A protein surface that mixes acidic side chains, exposed hydrophobic groups and open stretches of backbone poses a chemical problem: a binder must cover the greasy parts while compensating every polar group it takes out of water. The target here, a CUB domain-containing protein from the nematode Meloidogyne, offers such a surface to a nanobody.

Target sequence: MEGEGKNPLYAECPGEPNILLTPDTPEMEEIRWFNASKFTCYWRIQAPADHYIGVNLTKMEGFKCEQSCYSFVEIKYGNMANSGPRFCCDLPTETLYTEVVGHEVIIITHGYKPGNYSVNLSYSITK

Starting nanobody: DVQLQASGGGSVQAGGSLRLSCVASQNIPDNYQVGWYRQVPGSQRERVALIGGYDTLYAGSVEGRFTISRDNAKNSIYLQMNNLKPEDSAVYYCRALYRGQYWGQGTQVTVSS

Predicted starting complex, target first:
Amino acid sequence: MEGEGKNPLYAECPGEPNILLTPDTPEMEEIRWFNASKFTCYWRIQAPADHYIGVNLTKMEGFKCEQSCYSFVEIKYGNMANSGPRFCCDLPTETLYTEVVGHEVIIITHGYKPGNYSVNLSYSITK
Amino acid sequence: DVQLQASGGGSVQAGGSLRLSCVASQNIPDNYQVGWYRQVPGSQRERVALIGGYDTLYAGSVEGRFTISRDNAKNSIYLQMNNLKPEDSAVYYCRALYRGQYWGQGTQVTVSS
Repeated sequence: MEGEGKNPLYAECPGEPNILLTPDTPEMEEIRWFNASKFTCYWRIQAPADHYIGVNLTKMEGFKCEQSCYSFVEIKYGNMANSGPRFCCDLPTETLYTEVVGHEVIIITHGYKPGNYSVNLSYSITK
Repeated sequence: DVQLQASGGGSVQAGGSLRLSCVASQNIPDNYQVGWYRQVPGSQRERVALIGGYDTLYAGSVEGRFTISRDNAKNSIYLQMNNLKPEDSAVYYCRALYRGQYWGQGTQVTVSS
């Protein structure tokens, strides 16, 4: 399904929707930014079946610290039936790892209000 | 797979300018991130400049001196480096995030005082 650049209701979701880390490229850093009135974007991080994935959210801009995280970064790294932790006030204090080798990570960014939003992320794989 | 070929490095005196070019083997749509990193021996590769969609990001040490741009008609990414300093000496690598992470071979920049 082709969703990037063709969703007229929201700004185009930037960047690669599926990131595969391999032993040859076991680490990756990226920045994604969102400068639209409202957005919901997601992408997947995948690894070989015998590896864990680590995700480190090292910077957030534009996501406001309020009574609830109405604009947020969500990192789903466990059971897909459950929401992952959501970040809008504080960054995680440590890298978040998948609990089981072969699981993927889904990252969701949601912007409730117009603004300039960005996230800095690093991904790694390990055995 | 995307192949990236970086060029334009060389030796210059401090205060000089260089323009790096990186040619990709295929078109990379504007909403995908491309950029430049640099590395000195014994250190980790550091981010210099990124461009994706309509935004750019620069390392603080190069802001105001370096400009990243892209020309998708030529499958090219550029880094204009002005007012070069000896601490800018490094191997510069272009990187694309499009169906994977791909790196160029690197081009050496040497700035003498």

Residues are numbered sequentially along each chain, not by an antibody scheme. Every structure and binding change below is computed rather than measured.

The starting design is the current lead until a mutant beats it. Its CDR1 loop lies along target Pro14 to Pro17, CDR2 covers target Ile31 and Trp33, and CDR3 rests on target Met28. Framework Arg47 forms a salt bridge with target Glu29.

The first mutant has lysine in place of the binder's Leu97. All told, it is predicted to bind far more weakly. This CDR3 leucine lies against target Met28, whereas the lysine mutant finds no reliable pose. A charge is probably costly to bury beside methionine.

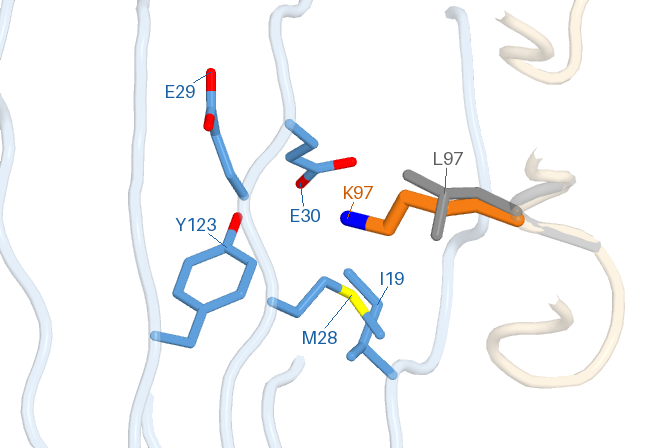
Lysine (orange) in place of Leu97 (gray), overlaid on the earlier pose, with target Ile19, Met28 and Glu30 in blue. The close-ups each come from a single predicted structure, whose polar contacts are dashed; the text goes by what most predictions agree on, which may be fewer bonds.

With tyrosine in place of Gln33, the modelled grip is much looser than before. This CDR1 glutamine hydrogen-bonds to the backbone of target Ile31, and the mutant cannot be placed with confidence. A rigid ring may be unable to reproduce that bond in the same space.

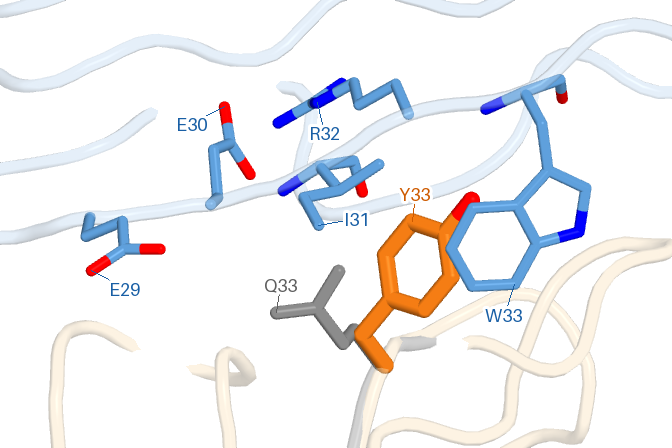
Tyrosine in place of Gln33, overlaid on the earlier pose beside target Glu29 to Trp33.

With serine in place of Gly100, the predicted interaction is essentially unaffected. Glycine, in CDR3, only grazes target Glu16, and serine makes no lasting contact, so little is exchanged. The edit is not kept.

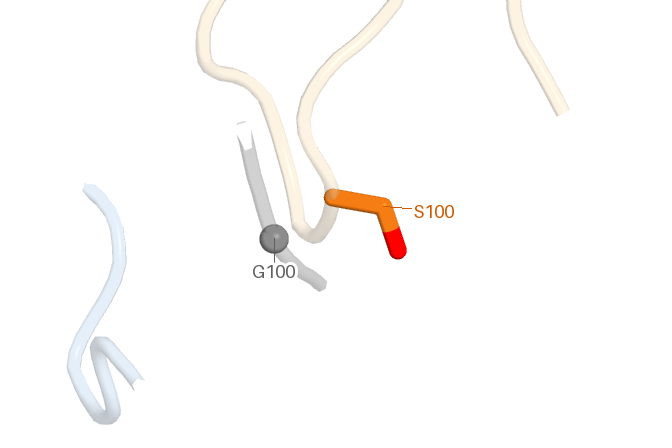
Serine in place of Gly100, with no target residue near enough to draw.

Per the model, aspartate in place of Tyr32 moves binding downward. The CDR1 tyrosine lies across target Gly15, Glu16 and Pro17, while the mutant's position is uncertain. Aspartate gives up the broad ring and may also repel the target's glutamate.

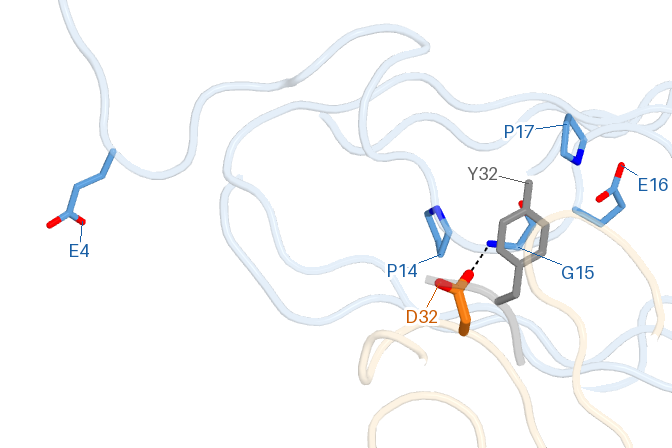
Aspartate in place of Tyr32, near target Pro14 to Pro17.

The next mutant has tyrosine in place of Asp55 and, all told, is expected to bind much more weakly. Aspartate, in CDR2, both touches and hydrogen-bonds to target Trp33. No dependable complex emerges with tyrosine, perhaps because its ring crowds the target's indole.

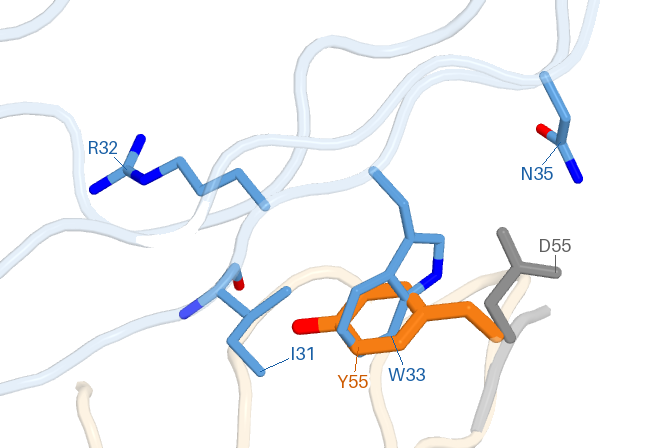
Tyrosine in place of Asp55, overlaid on the earlier pose near target Trp33 and Asn35.

Leucine in place of Gly52 leaves the computed grip far looser. This CDR2 glycine hydrogen-bonds through its backbone to target Trp33, and the mutant has no clear docking position. Having no side chain plausibly permits a close approach that leucine obstructs.

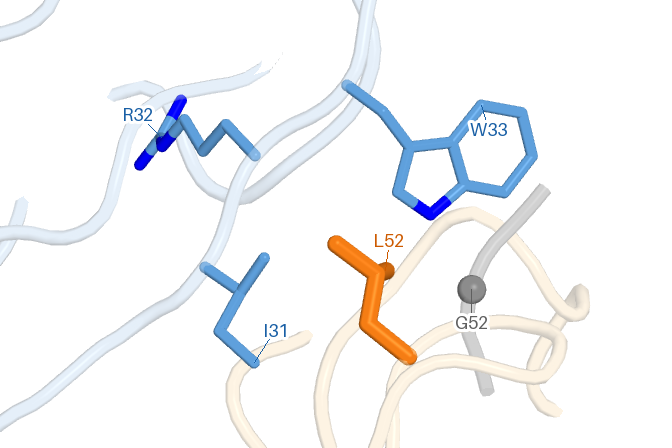
Leucine in place of Gly52, beside target Ile31, Arg32 and Trp33.

With glutamine in place of Tyr32, the predicted interaction suffers. Packing along target Gly15 to Pro17 again gives way to an uncertain pose. Since a neutral replacement also loses ground, the missing ring is a better shared explanation than charge repulsion.

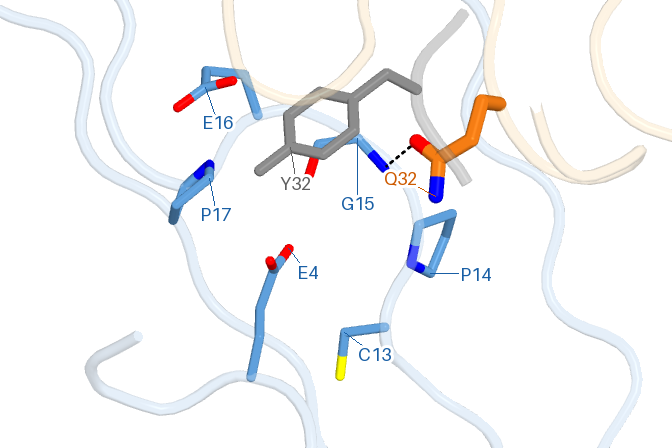
Glutamine in place of Tyr32, near target Cys13 to Pro17.

Phenylalanine in place of Asn31 moves modelled binding downward from the current lead. This CDR1 asparagine touches target Pro14 and makes a backbone-to-backbone hydrogen bond with target Gly15. The mutant settles nowhere convincingly, suggesting that a bulky ring disturbs this close pairing of loops.

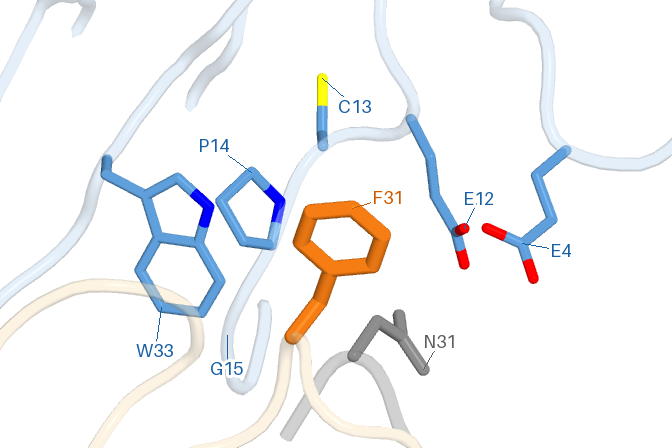
Phenylalanine in place of Asn31, near target Pro14, Gly15 and Trp33.

All told, the mutant with proline in place of Gly100 is predicted to bind more weakly. Glycine's faint contact with target Glu16 hardly explains why the pose becomes unreliable. Proline restricts backbone angles and may distort CDR3.

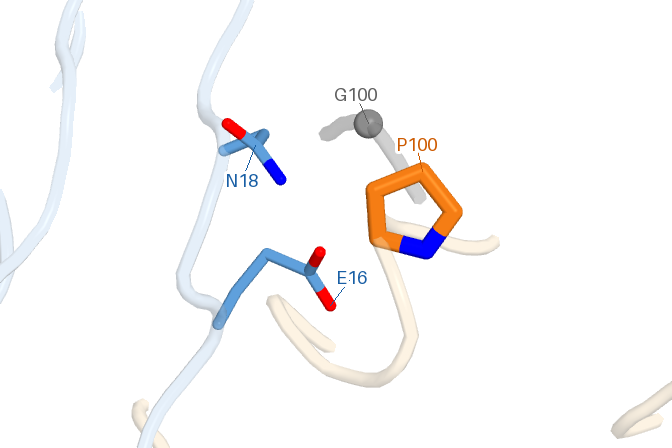
Proline in place of Gly100, with target Glu16 and Asn18.

With tryptophan in place of Leu97, the expected grip is far looser than before. Leucine's contact with target Met28 gives way to no trustworthy arrangement. Taken with the lysine result, this suggests that the position needs modest size as well as hydrophobicity.

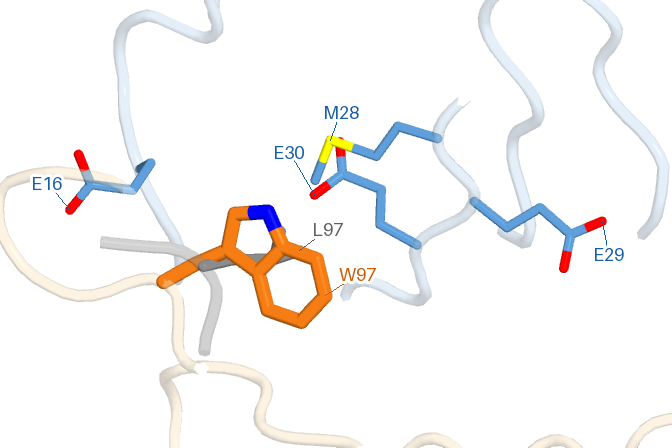
Tryptophan in place of Leu97, near target Glu16 and Met28 to Glu30.

The computed interaction suffers with asparagine in place of Val34. This CDR1 valine has no steady target partner and the mutant's placement is doubtful, so contacts offer no explanation. Valine may support the loop from within the nanobody.

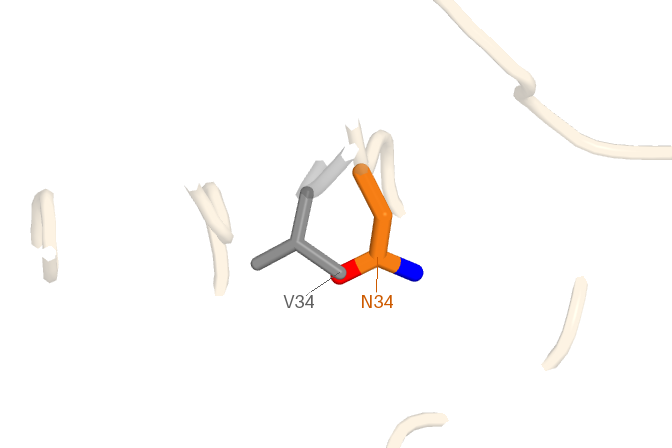
Asparagine in place of Val34, with no target residue close enough to show.

Per the model, arginine in place of Gly100 moves binding sharply upward. Where glycine merely brushes target Glu16, arginine lies against target Leu20 and forms a salt bridge with target Asp24. The binder's Leu97 also gains contact with target Ile19, and its Arg99 pairs backbone to backbone with target Leu20. A long hydrocarbon stem with a positive tip seems to reach partners that serine and proline cannot. This mutant becomes the current lead.

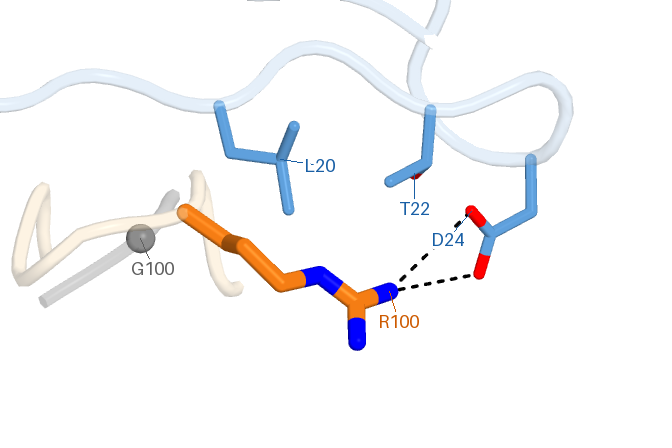
Arginine in place of Gly100, with target Leu20, Thr22 and Asp24.

On this background, the mutant with glycine in place of Asp55 is predicted to bind about the same. Aspartate's packing against target Trp33 fades, and binder Leu97 loses target Ile19. However, binder Tyr54 picks up Trp33 and binder Gln33 meets target Glu30, which may compensate. The current lead stands.

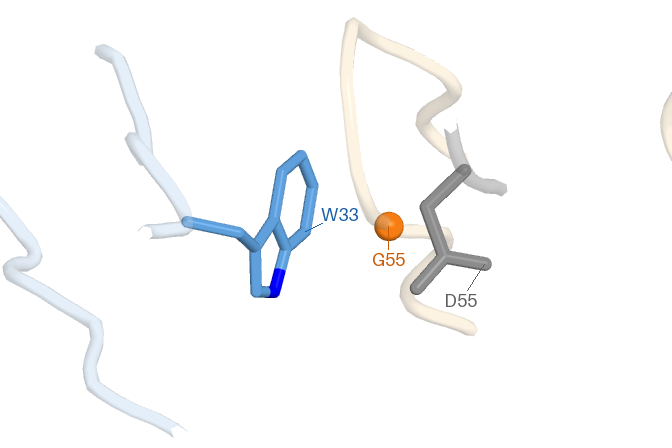
Glycine in place of Asp55, beside target Trp33.

With aspartate in place of Leu57, the modelled grip is tighter than before. Both side chains lie against target Ile31 and Trp33, so this CDR2 position's own contacts do not explain the gain. Elsewhere, binder Asn31 and Gln33 gain packing with target Pro14 and Glu30 respectively, while binder Arg47 and Leu97 lose it with target Ile31 and Ile19. The interface may be settling a little differently. This mutant becomes the current lead.

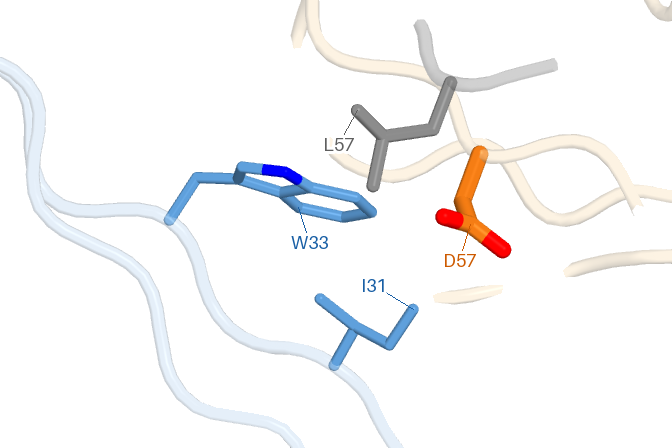
Aspartate in place of Leu57, beside target Ile31 and Trp33.

The next mutant combines alanine in place of Thr56 with leucine in place of Tyr98, and the predicted interaction benefits. Position 56, in CDR2, only skims target Trp33 before and after. Position 98, in CDR3, brushes target Glu16 and now also Ile19.

The larger changes are indirect. Binder Tyr32 gains a hydrogen bond to target Glu16, and binder Arg99 gains bonds to target Gln46 and the backbone of target Asn18. Meanwhile, binder Asn31 and Arg99 lose their packing with target Pro14 and Glu16 respectively. The new bonds may account for the gain, but neither edit can be credited alone. Both enter the current lead.

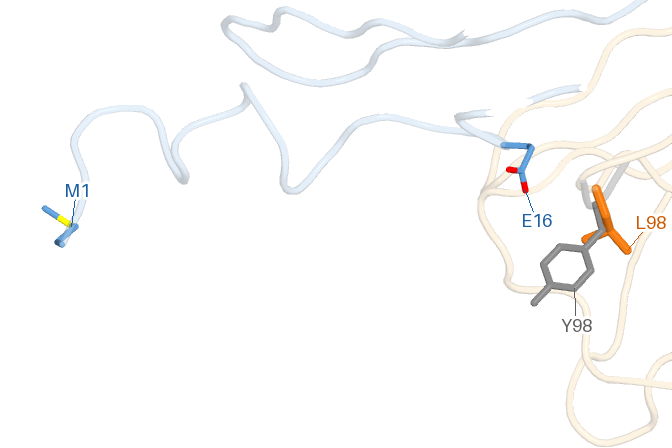
Leucine in place of Tyr98, with target Met1 and Glu16.

Glycine in place of Asp55, now made in this lead, moves computed binding neither up nor down appreciably. Aspartate's hydrogen bond to target Asn35 and most of its contact with target Trp33 disappear, while binder Tyr54 comes to lie against both residues and target Pro14. The neighbor again seems to fill in, and the edit is set aside.

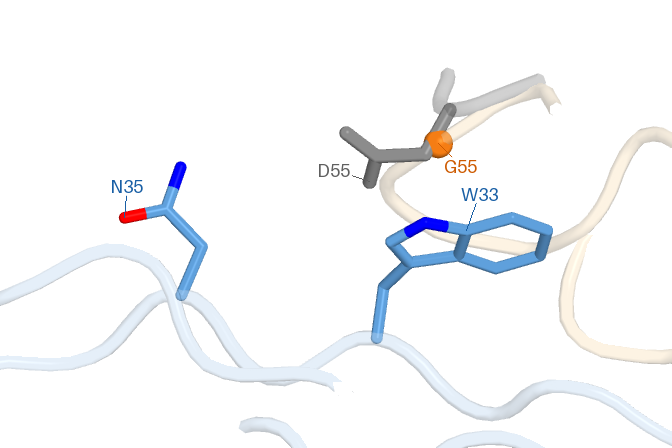
Glycine in place of Asp55, beside target Trp33 and Asn35.

All told, the mutant with serine in place of Asn31 is expected to bind much as the current lead does. Serine preserves the backbone pairing with target Gly15, adds a hydrogen bond to that backbone and touches target Pro14. A small polar residue apparently fits where phenylalanine does not, but the extra contacts bring no clear advantage, and asparagine stays.

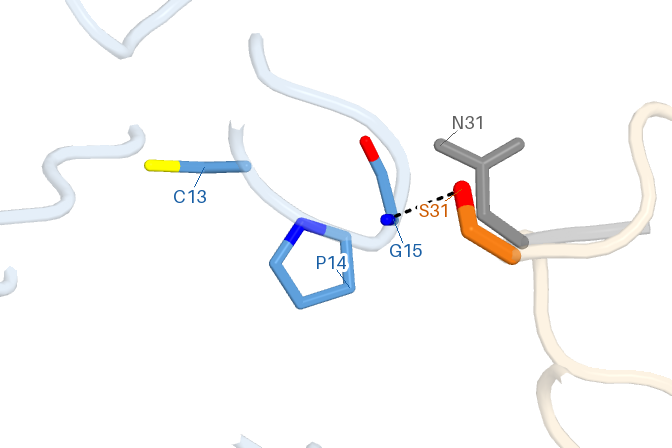
Serine in place of Asn31, with target Cys13, Pro14 and Gly15.

With valine in place of Ala56, the predicted grip is scarcely tighter or looser. Either residue only grazes target Trp33, so the added bulk probably has little to act on. Alanine stays.

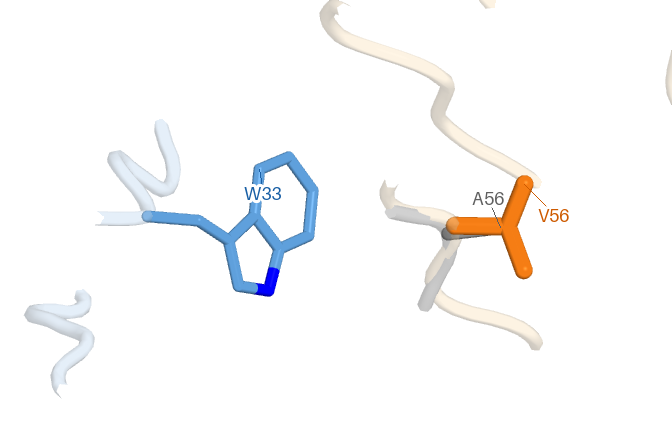
Valine in place of Ala56, near target Trp33.

The best design overall carries Ala56, Asp57, Leu98 and Arg100. It is predicted to bind far better than the start, with a confidently modelled interface.

Final nanobody: DVQLQASGGGSVQAGGSLRLSCVASQNIPDNYQVGWYRQVPGSQRERVALIGGYDADYAGSVEGRFTISRDNAKNSIYLQMNNLKPEDSAVYYCRALLRRQYWGQGTQVTVSS

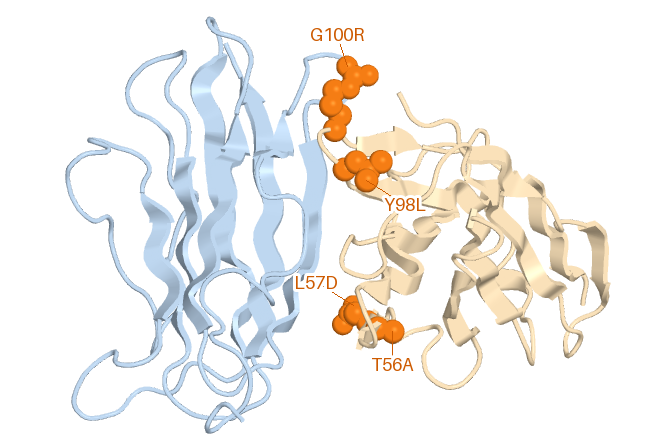
The final complex, with the target pale blue, the binder pale orange and side chains that differ from the start as orange spheres.

The predictions favor a binder that hydrogen-bonds to this target's exposed backbone and covers its hydrophobic residues without crowding them. In CDR1, that means a small polar residue at 31, an aromatic ring at 32 over target Gly15 and Glu16, and glutamine at 33 for the backbone of target Ile31. In CDR2, facing target Ile31 and Trp33, they favor glycine at 52, a small residue at 55 and aspartate over leucine at 57. In CDR3, they favor leucine at 97 against target Met28 and arginine at 100 along target Leu20, although its salt bridge to target Asp24 is absent from the final model. Binder Ala56 and Leu98 are supported only as a pair. Binder Tyr37, Arg47 and Arg95 hold target Glu29, but no mutant tests them.

The predictions argue against bulky replacements at binder positions 31, 33, 52 and 55, loss of the ring at 32, asparagine at 34, lysine or tryptophan at 97, and proline at 100.